The target is a bacterial cupin domain-containing protein: MSASIFTHLDDNHPGPWNPHPAFTGVSLKATLCGADTNNAFSAHLVRIDPGCVIGMHTHETQCELHEVAEGSGQCVLAGEVLDYAPGVSAVMPVGAAHEVRAGKNGLKILAKFVPPLV

The starting binder is a nanobody (VHH): EVQLVESGGGLVQPGGSLRLSCAASGRTFGLIAMAWFRQAPGQEREFVAGIVISLNMTLYADSVRGRFTNSRDNSKNTLYLQMNSLRAEDTAVYYCAASDDPSRTEIEDAELYNYWGQGTLVTVSS

Here is the predicted structure of the unmutated complex.
């Protein structure tokens, strides 16, 4: 088994948190790239500070899976509001506009992209 | 230095479609964001759509969401804007812009962008 099969996909994953290039109070940590998954997907940990928002956006060529790990908040997808809490998973279809809002305790999401971002 | 060249503008009837292209050349590997802005006569330049390159993440102005699609060809360093369901109020000069400044997070703000193309005119008229 290669080392890439066994990794932490949480705060213990090595490497820095980087600020999101477009949204204040949002930080990203890449955990798996396409090379780690035989070009099947990439994985990223997303941390949204209390009350902060990943504003309405799309990924025109990737499907995205959100898996909520910590905190609470909401996702707006296709005009519907989805409550986010630990254990919630949601699929953002290719090209579907969505927005993610963190509640008072913030929000941490493991995001996966198919095909991979990186 | 990055150079941006827009193309694809023209005259189209309301409800029609156009596809704009922005070819980037030079030191493009350092770019973090690219965007389209537009300016109608007598108006301020306004954000249309932008992309965070590393995340393939696109933001749209509310006025164009659902009608315009922003995409990027990784192999050609080219940003595309597919404009559908065009309206008279979409008439403007459309500018491509790019940024290599990782310390800025306001992708909708024209002051983020330090590279600009010459613009391409889109006229929507019956």
């Amino acid at each position: 088994m290669s080392a890439s099969i066994f990794t932490h996909l949480d705060d213990n994953h090595p490497g820095p948190w980087n600020p999101h290039p477009a949204f204040t109070g949002v930080s990203l940590k890449a955990t798996l790239c396409g090379a780690d998954t035989n070009n099947a997907f990439s994985a990223h940990l997303v941390r949204i500070d209390p009350g902060c928002v990943i504003g309405m956006h799309t990924h025109e060529t990737q499907c995205e899976l959100h898996e909520v790990a910590e905190g609470s908040g909401q996702c707006v997808l296709a005009g519907e509001v989805l409550d986010y809490a630990p254990g919630v998973s949601a699929v953002m279809p290719v090209g579907a506009a969505h927005e993610v809002r963190a509640g008072k305790n913030g929000l941490k999401i493991l995001a996966k992209f198919v095909p991979p971002l990186v | 230095e990055v150079q941006l060249v827009e193309s694809g503008g023209g005259l189209v009837q309301p409800g029609g479609s156009l596809r704009l292209s922005c070819a980037a050349s030079g030191r493009t590997f350092g770019l973090i964001a690219m965007a389209w802005f537009r300016q109608a006569p007598g108006q301020e330049r306004e954000f249309v759509a932008g992309i965070v390159i590393s995340l393939n993440m696109t933001l749209y102005a509310d006025s164009v969401r659902g009608r315009f699609t922003n995409s990027r060809d990784n192999s050609k360093n080219t940003l595309y804007l597919q404009m559908n369901s065009l309206r008279a109020e979409d008439t403007a000069v459309y500018y491509c812009a790019a940024s290599d400044d990782p310390s800025r997070t306001e992708i909708e703000d024209a002051e983020l962008y330090n590279y600009w193309g010459q613009g391409t005119l889109v006229t929507v008229s019956s």

The site consists mostly of target loops: Pro19 to Thr24, Met56 to Gln62, and Leu117 and Val118, with Leu28 on a strand. The binder approaches mainly through CDR2 and CDR3, and is numbered sequentially rather than by an antibody scheme. Every structure and binding effect here is a computer prediction, not a measurement. Each trial swaps binder residues in the template, the best design so far.

## Trial 1: positions 55 and 57

What p.Leu55Ile + p.Met57Glu does in the model, basically, is reduce binding sharply. In the template, these CDR2 residues make broad nonpolar contact: Leu55 with the target's His20, Pro21 and Leu28, and Met57 with its His20, Phe23, His57 and His59. The variant has no reliable pose. Burying a charge or branching next to the backbone could each be costly.

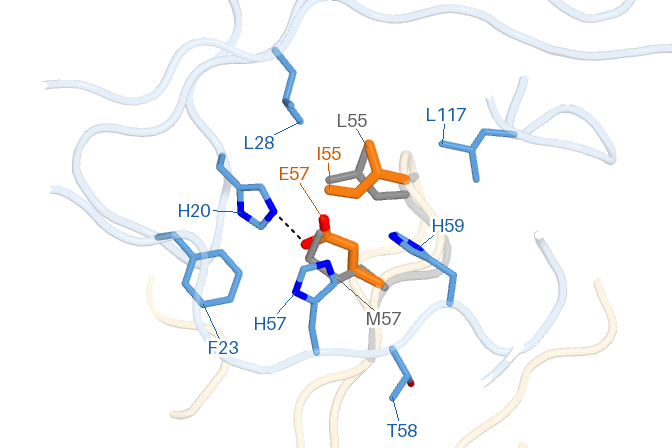
Close-up of p.Leu55Ile + p.Met57Glu near target His20, Phe23, Leu28 and His59, with old side chains gray, new ones orange and target residues blue. The close-ups each come from a single predicted structure, whose polar contacts are dashed; the text follows the consensus of the predictions, so the two can differ.

## Trial 2: positions 56 and 107

For p.Asn56Pro + p.Ile107Phe versus the template, the predicted advantage goes to the template. Proline cannot reproduce Asn56's hydrogen bonds to target Thr61 and Gln62, and rests against target Leu117. Neighboring Leu55 also loses target Leu28 and its backbone bond with target His59. In CDR3, Phe107 touches target Ala22 just as isoleucine does, so the disturbed CDR2 is the likelier cause.

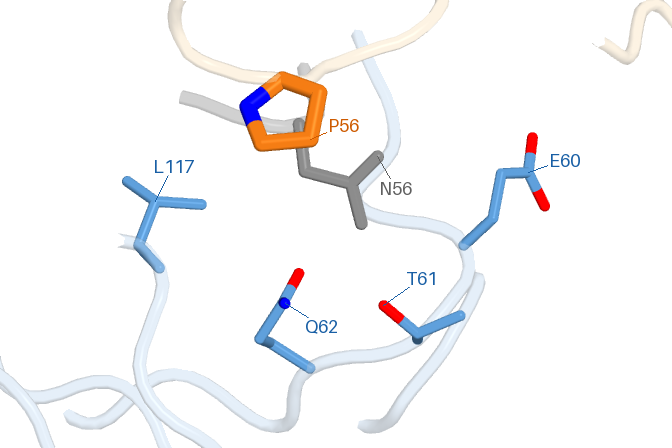
Close-up of p.Asn56Pro with target Thr61, Gln62 and Leu117.

## Trial 3: position 104

p.Arg104Met probably improves binding, by the model's estimate. Arginine only grazes target Pro21, and methionine only grazes target His20 and Pro21. The larger changes lie elsewhere: binder Ile32 meets target Pro21 while Leu55 leaves it, and binder Thr105 gains backbone-to-backbone hydrogen bonds with target Phe23 and Thr24. An uncharged side chain may let CDR3 settle closer. This variant becomes the template.

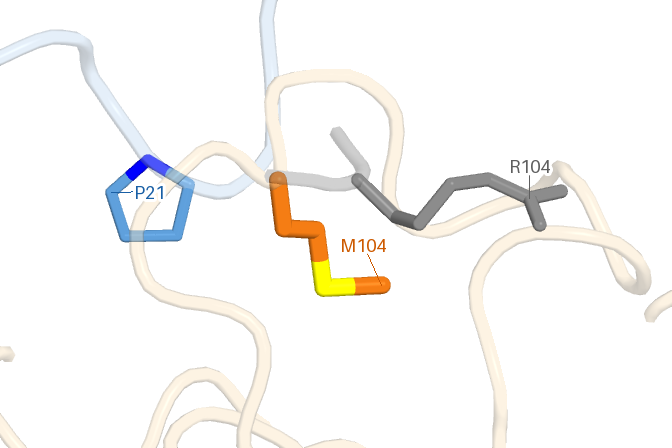
Close-up of p.Arg104Met with target Pro21.

## Trial 4: positions 56 and 57

When p.Asn56Arg + p.Met57Tyr is applied, predicted contact with the target weakens greatly, and no dependable pose emerges. Asn56's hydrogen bonds to target Thr61 and Gln62, and Met57's fit among the target's rings, may leave little room for larger side chains. Neither swap can be blamed alone.

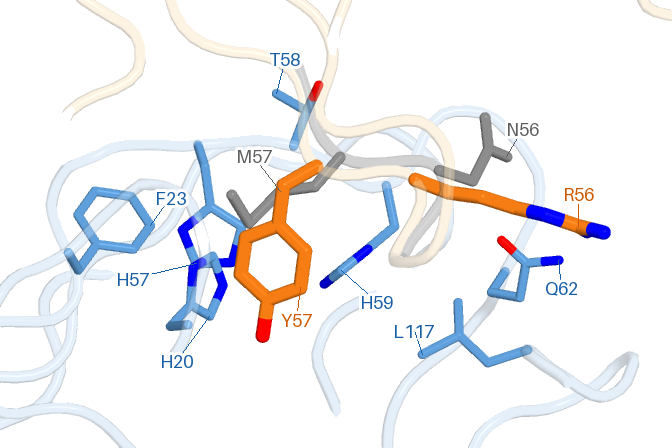
Close-up of p.Asn56Arg + p.Met57Tyr with target His20, Phe23, His57, His59 and Gln62.

## Trial 5: positions 32 and 58

The model's output for p.Ile32Val + p.Thr58Pro is severely impaired binding, again without a trustworthy pose. In the template, Ile32 of CDR1 leans on target Pro21, and binder Thr58 pairs its backbone with that of target Thr58. Proline lacks an amide hydrogen and restricts the backbone, which could break that pairing. The shorter valine may contribute too.

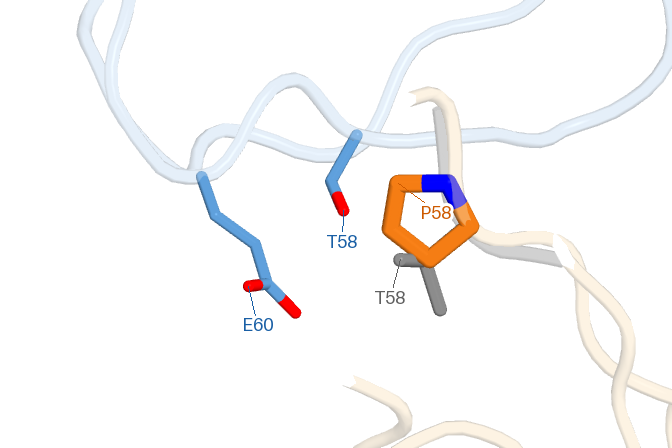
Close-up of p.Thr58Pro with target Thr58 and Glu60.

## Trial 6: positions 57 and 59

The predicted grip of the p.Met57Leu + p.Leu59Met variant tightens. Leu57 keeps target Phe23, His57 and His59 but releases His20. Met59 keeps target Phe23, dropping leucine's contacts with target Ala22 and His57. Both positions stay hydrophobic, but these shrinking contacts do not explain the gain. Both swaps enter the template.

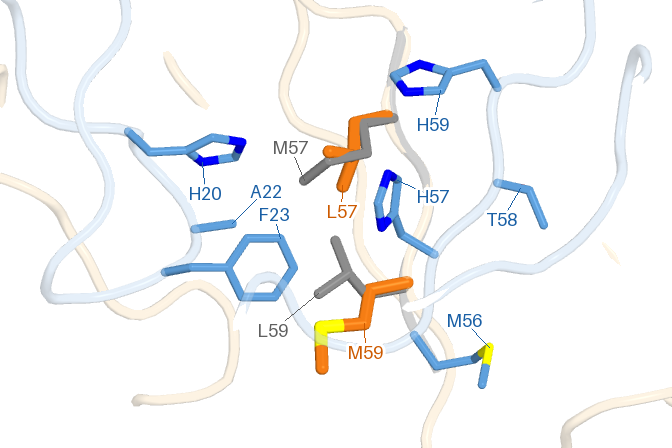
Close-up of p.Met57Leu + p.Leu59Met with target Phe23, His57 and His59.

## Trial 7: positions 55 and 105

What p.Leu55Val + p.Thr105Ala is predicted to do is reduce binding drastically. Val55 keeps the backbone bond with target His59 but no longer reaches target His20 or Leu28. Ala105 retains a backbone bond to target Pro21 while losing threonine's hold on target Pro19, Phe23 and Thr24. Binder Glu106 and Ile107 lose hydrogen bonds too, so both CDRs seem to suffer.

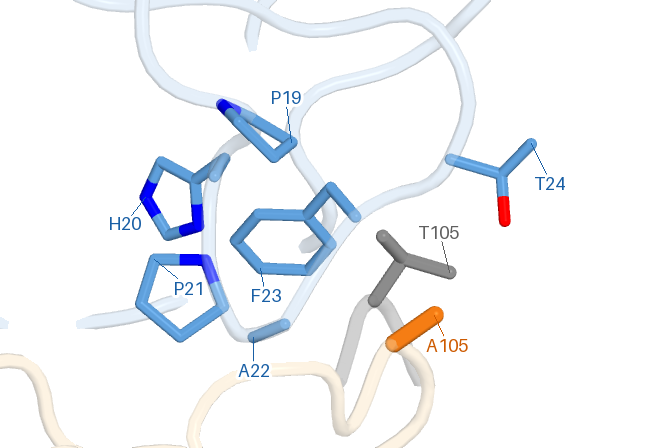
Close-up of p.Thr105Ala with target Pro19 through Thr24.

## Trial 8: positions 59 and 104

Comparing p.Met59Leu + p.Met104Gln with the template gives the template a large predicted advantage. Leu59 still touches target Phe23, and Gln104 skims target Pro21. However, binder Ile32 leaves that proline and Thr105 loses its bonds to target Thr24. This partly undoes trial 3, suggesting that a nonpolar residue at 104 helps seat CDR3, although the return to Leu59 may also matter.

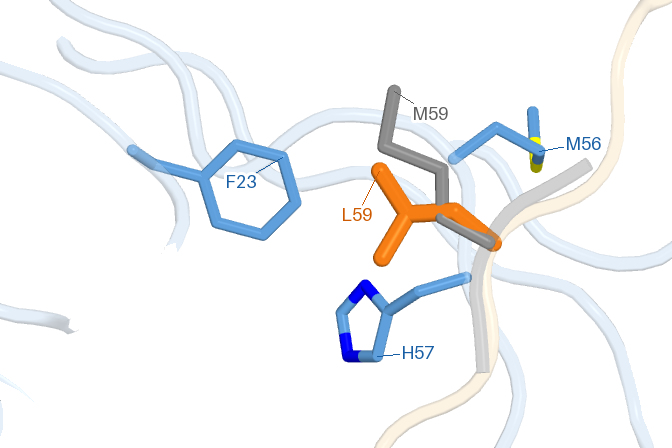
Close-up of p.Met59Leu with target Phe23, Met56 and His57.

## Trial 9: positions 105 and 106

The computation says p.Thr105Asn + p.Glu106Asp probably improves binding. Asn105 keeps the hydrogen bonding with target Thr24 but gives up target Pro19, Pro21 and Phe23. Asp106 keeps the backbone bond to target Pro21 and loses glutamate's bond to target Thr24. Binder Val52 gains target Ala22, while Leu57 loses target Phe23. Asparagine and aspartate often stabilize turns, which might help, but the contacts offer no clear explanation. The pair is carried forward.

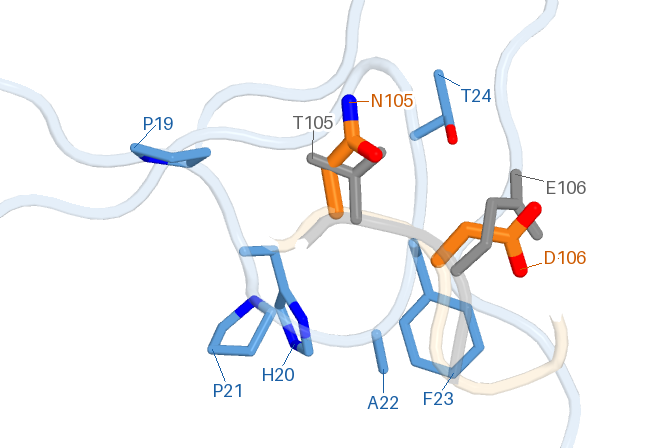
Close-up of p.Thr105Asn + p.Glu106Asp with target Pro19 through Thr24.

## Trial 10: position 54

When p.Ser54Asp is applied, modelled contact with the target should persist about unchanged. Both side chains merely brush target Leu117 and Val118, so this edge of CDR2 apparently accommodates a charge. The template keeps serine.

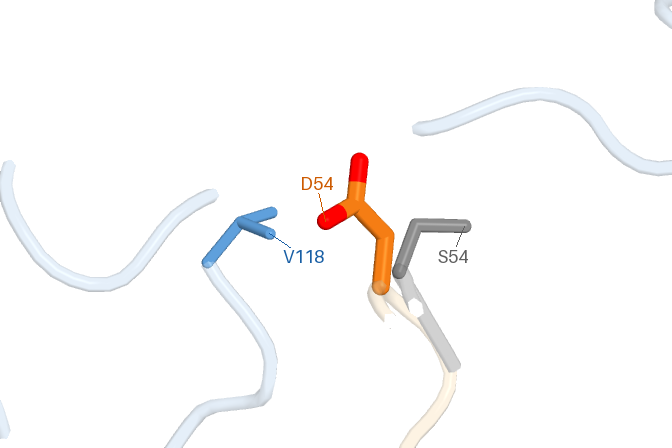
Close-up of p.Ser54Asp with target Val118.

## Trial 11: position 105

Model output for p.Asn105Trp shows greatly impaired binding. Tryptophan lies against target Thr24 in place of asparagine's hydrogen bonding, and its backbone bonds to target Pro21 instead. Binder Val52 loses target Ala22, and Ile107 loses its backbone bond there. This lone swap shows that 105 matters, presumably because a compact polar residue keeps the loops aligned.

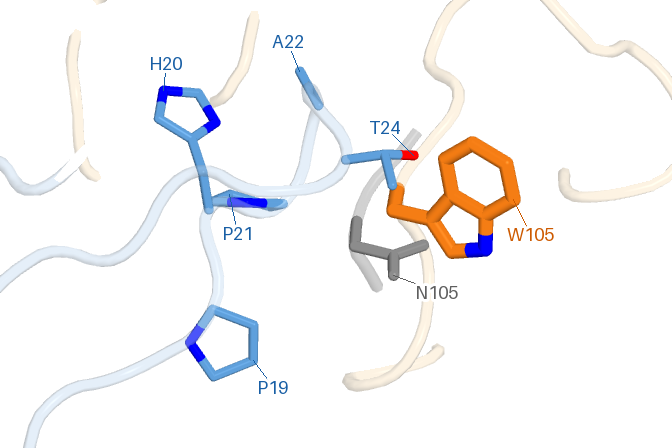
Close-up of p.Asn105Trp with target Pro21, Ala22 and Thr24.

## Trial 12: positions 32 and 106

The modelled grip of the p.Ile32Met + p.Asp106Tyr variant loosens. Met32 has only a glancing contact with target Pro21, where isoleucine sits firmly. Tyr106 preserves aspartate's backbone bond to that proline. Poorer packing at 32 is a plausible cause, but tyrosine cannot be excluded.

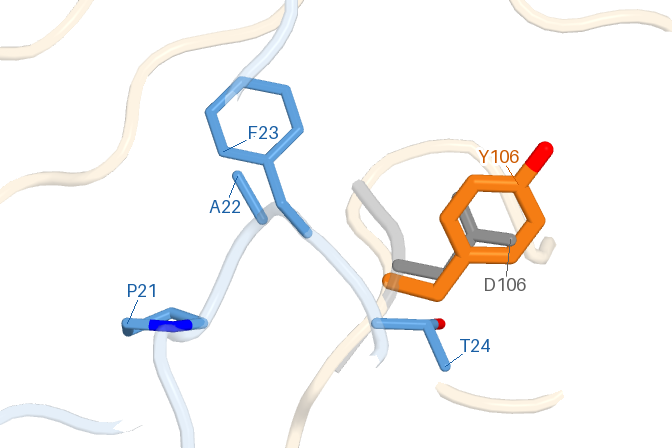
Close-up of p.Asp106Tyr with target Pro21 through Thr24.

## Trial 13: positions 54 and 103

What p.Ser54Gly + p.Ser103Thr does, basically, is leave predicted binding about as it was. Before and after, position 54 hardly reaches target Leu117 and Val118, and position 103 hardly reaches target Pro19. Both seem peripheral, and the template keeps its serines.

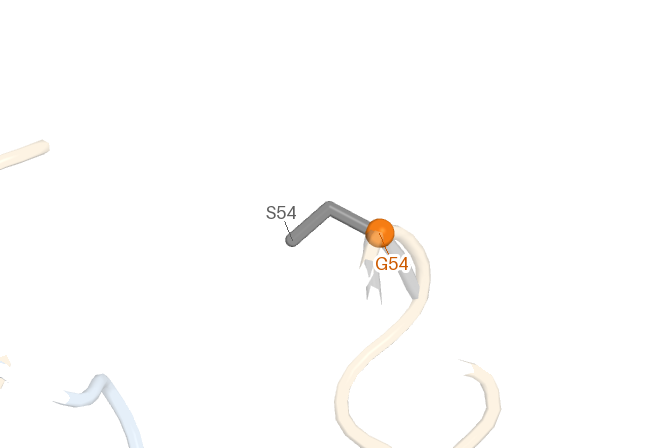
Close-up of p.Ser54Gly, with no target residue near enough to draw.

## Trial 14: positions 55 and 105

For p.Leu55Thr + p.Asn105Leu versus the template, the computed advantage lies heavily with the template. Like valine, Thr55 loses target His20 and Leu28. Like tryptophan, Leu105 trades hydrogen bonding with target Thr24 for a backbone bond to target Pro21. New contacts from binder framework residues Tyr60 and Thr69 to target Glu60 evidently do not compensate.

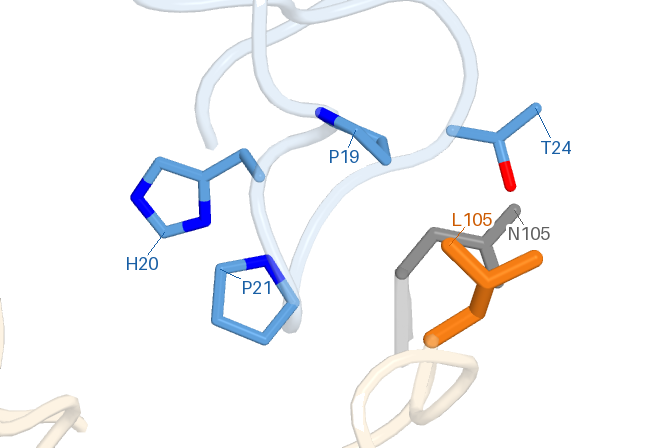
Close-up of p.Asn105Leu with target Pro19, His20, Pro21 and Thr24.

## Trial 15: position 58

p.Thr58Asp probably makes no real difference to predicted binding. Aspartate keeps the backbone pairing with target Thr58, although its charge lies near target Glu60. Set beside the proline variant, this suggests that the backbone matters more here than the side chain. The template keeps threonine.

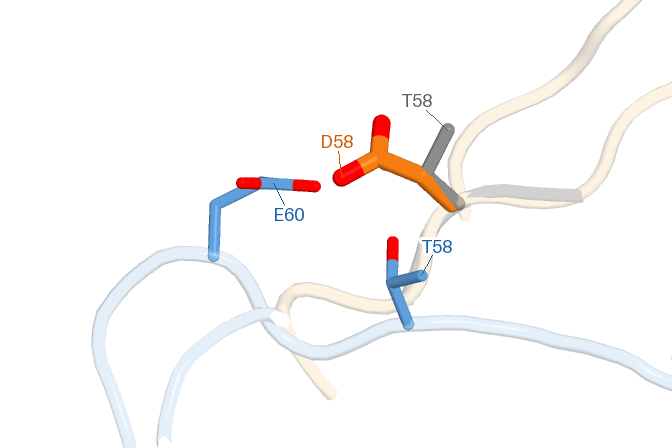
Close-up of p.Thr58Asp with target Thr58 and Glu60.

## Trial 16: position 107

When p.Ile107Asp is applied, computed contact with the target weakens. Aspartate keeps isoleucine's packing and backbone bond with target Ala22, and even adds a backbone bond to target Pro21. The contacts therefore do not explain the loss, though stripping water from a carboxylate beside these nonpolar residues may be costly.

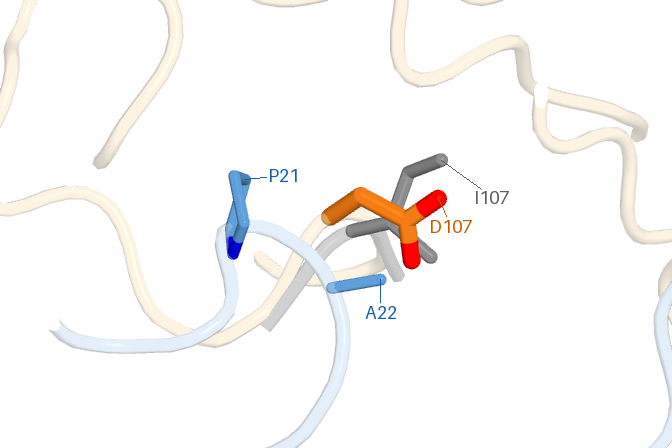
Close-up of p.Ile107Asp with target Pro21 and Ala22.

## The final design

The best design is the template from trial 9, carrying p.Met57Leu + p.Leu59Met + p.Arg104Met + p.Thr105Asn + p.Glu106Asp. It is predicted to bind far better than the start, with a confidently modelled interface.

Its sequence is: EVQLVESGGGLVQPGGSLRLSCAASGRTFGLIAMAWFRQAPGQEREFVAGIVISLNLTMYADSVRGRFTNSRDNSKNTLYLQMNSLRAEDTAVYYCAASDDPSMNDIEDAELYNYWGQGTLVTVSS

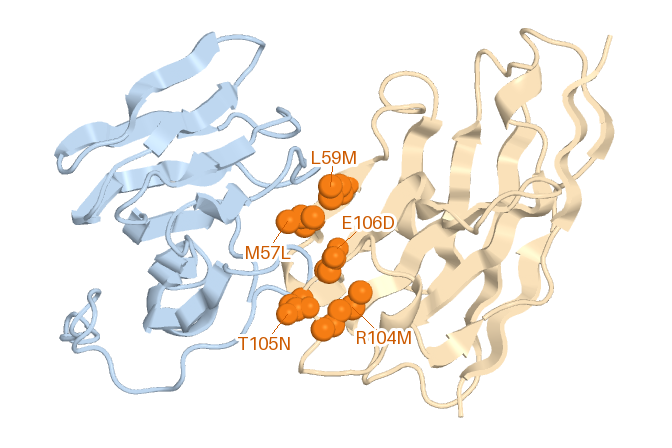
The whole final complex, with the target pale blue, the binder pale orange and side chains that differ from the start as orange spheres.

## What this target wants

Along the target's Pro21 to Thr24 loop, the predictions favor backbone hydrogen bonds from binder positions 105 to 107, backed by nonpolar packing from Ile32, Val52, Met59, Met104 and Ile107. Position 105 does best with a small polar side chain, asparagine or threonine, that sustains hydrogen bonding with target Thr24. Aspartate suits 106.

In CDR2, they favor Leu55 against target His20 and Leu28, Asn56 bonding to target Thr61 and Gln62, leucine or methionine at 57 against target His57 and His59, and a backbone at 58 free to pair with target Thr58. Binder positions 54 and 103 tolerate the swaps tried.

The clearest things to avoid are tryptophan at 105, aspartate at 107 and arginine at 104. The predictions also disfavor beta-branched residues at 55, proline at 56 or 58, and charged or bulky replacements at 56 and 57, though these appear only in paired swaps.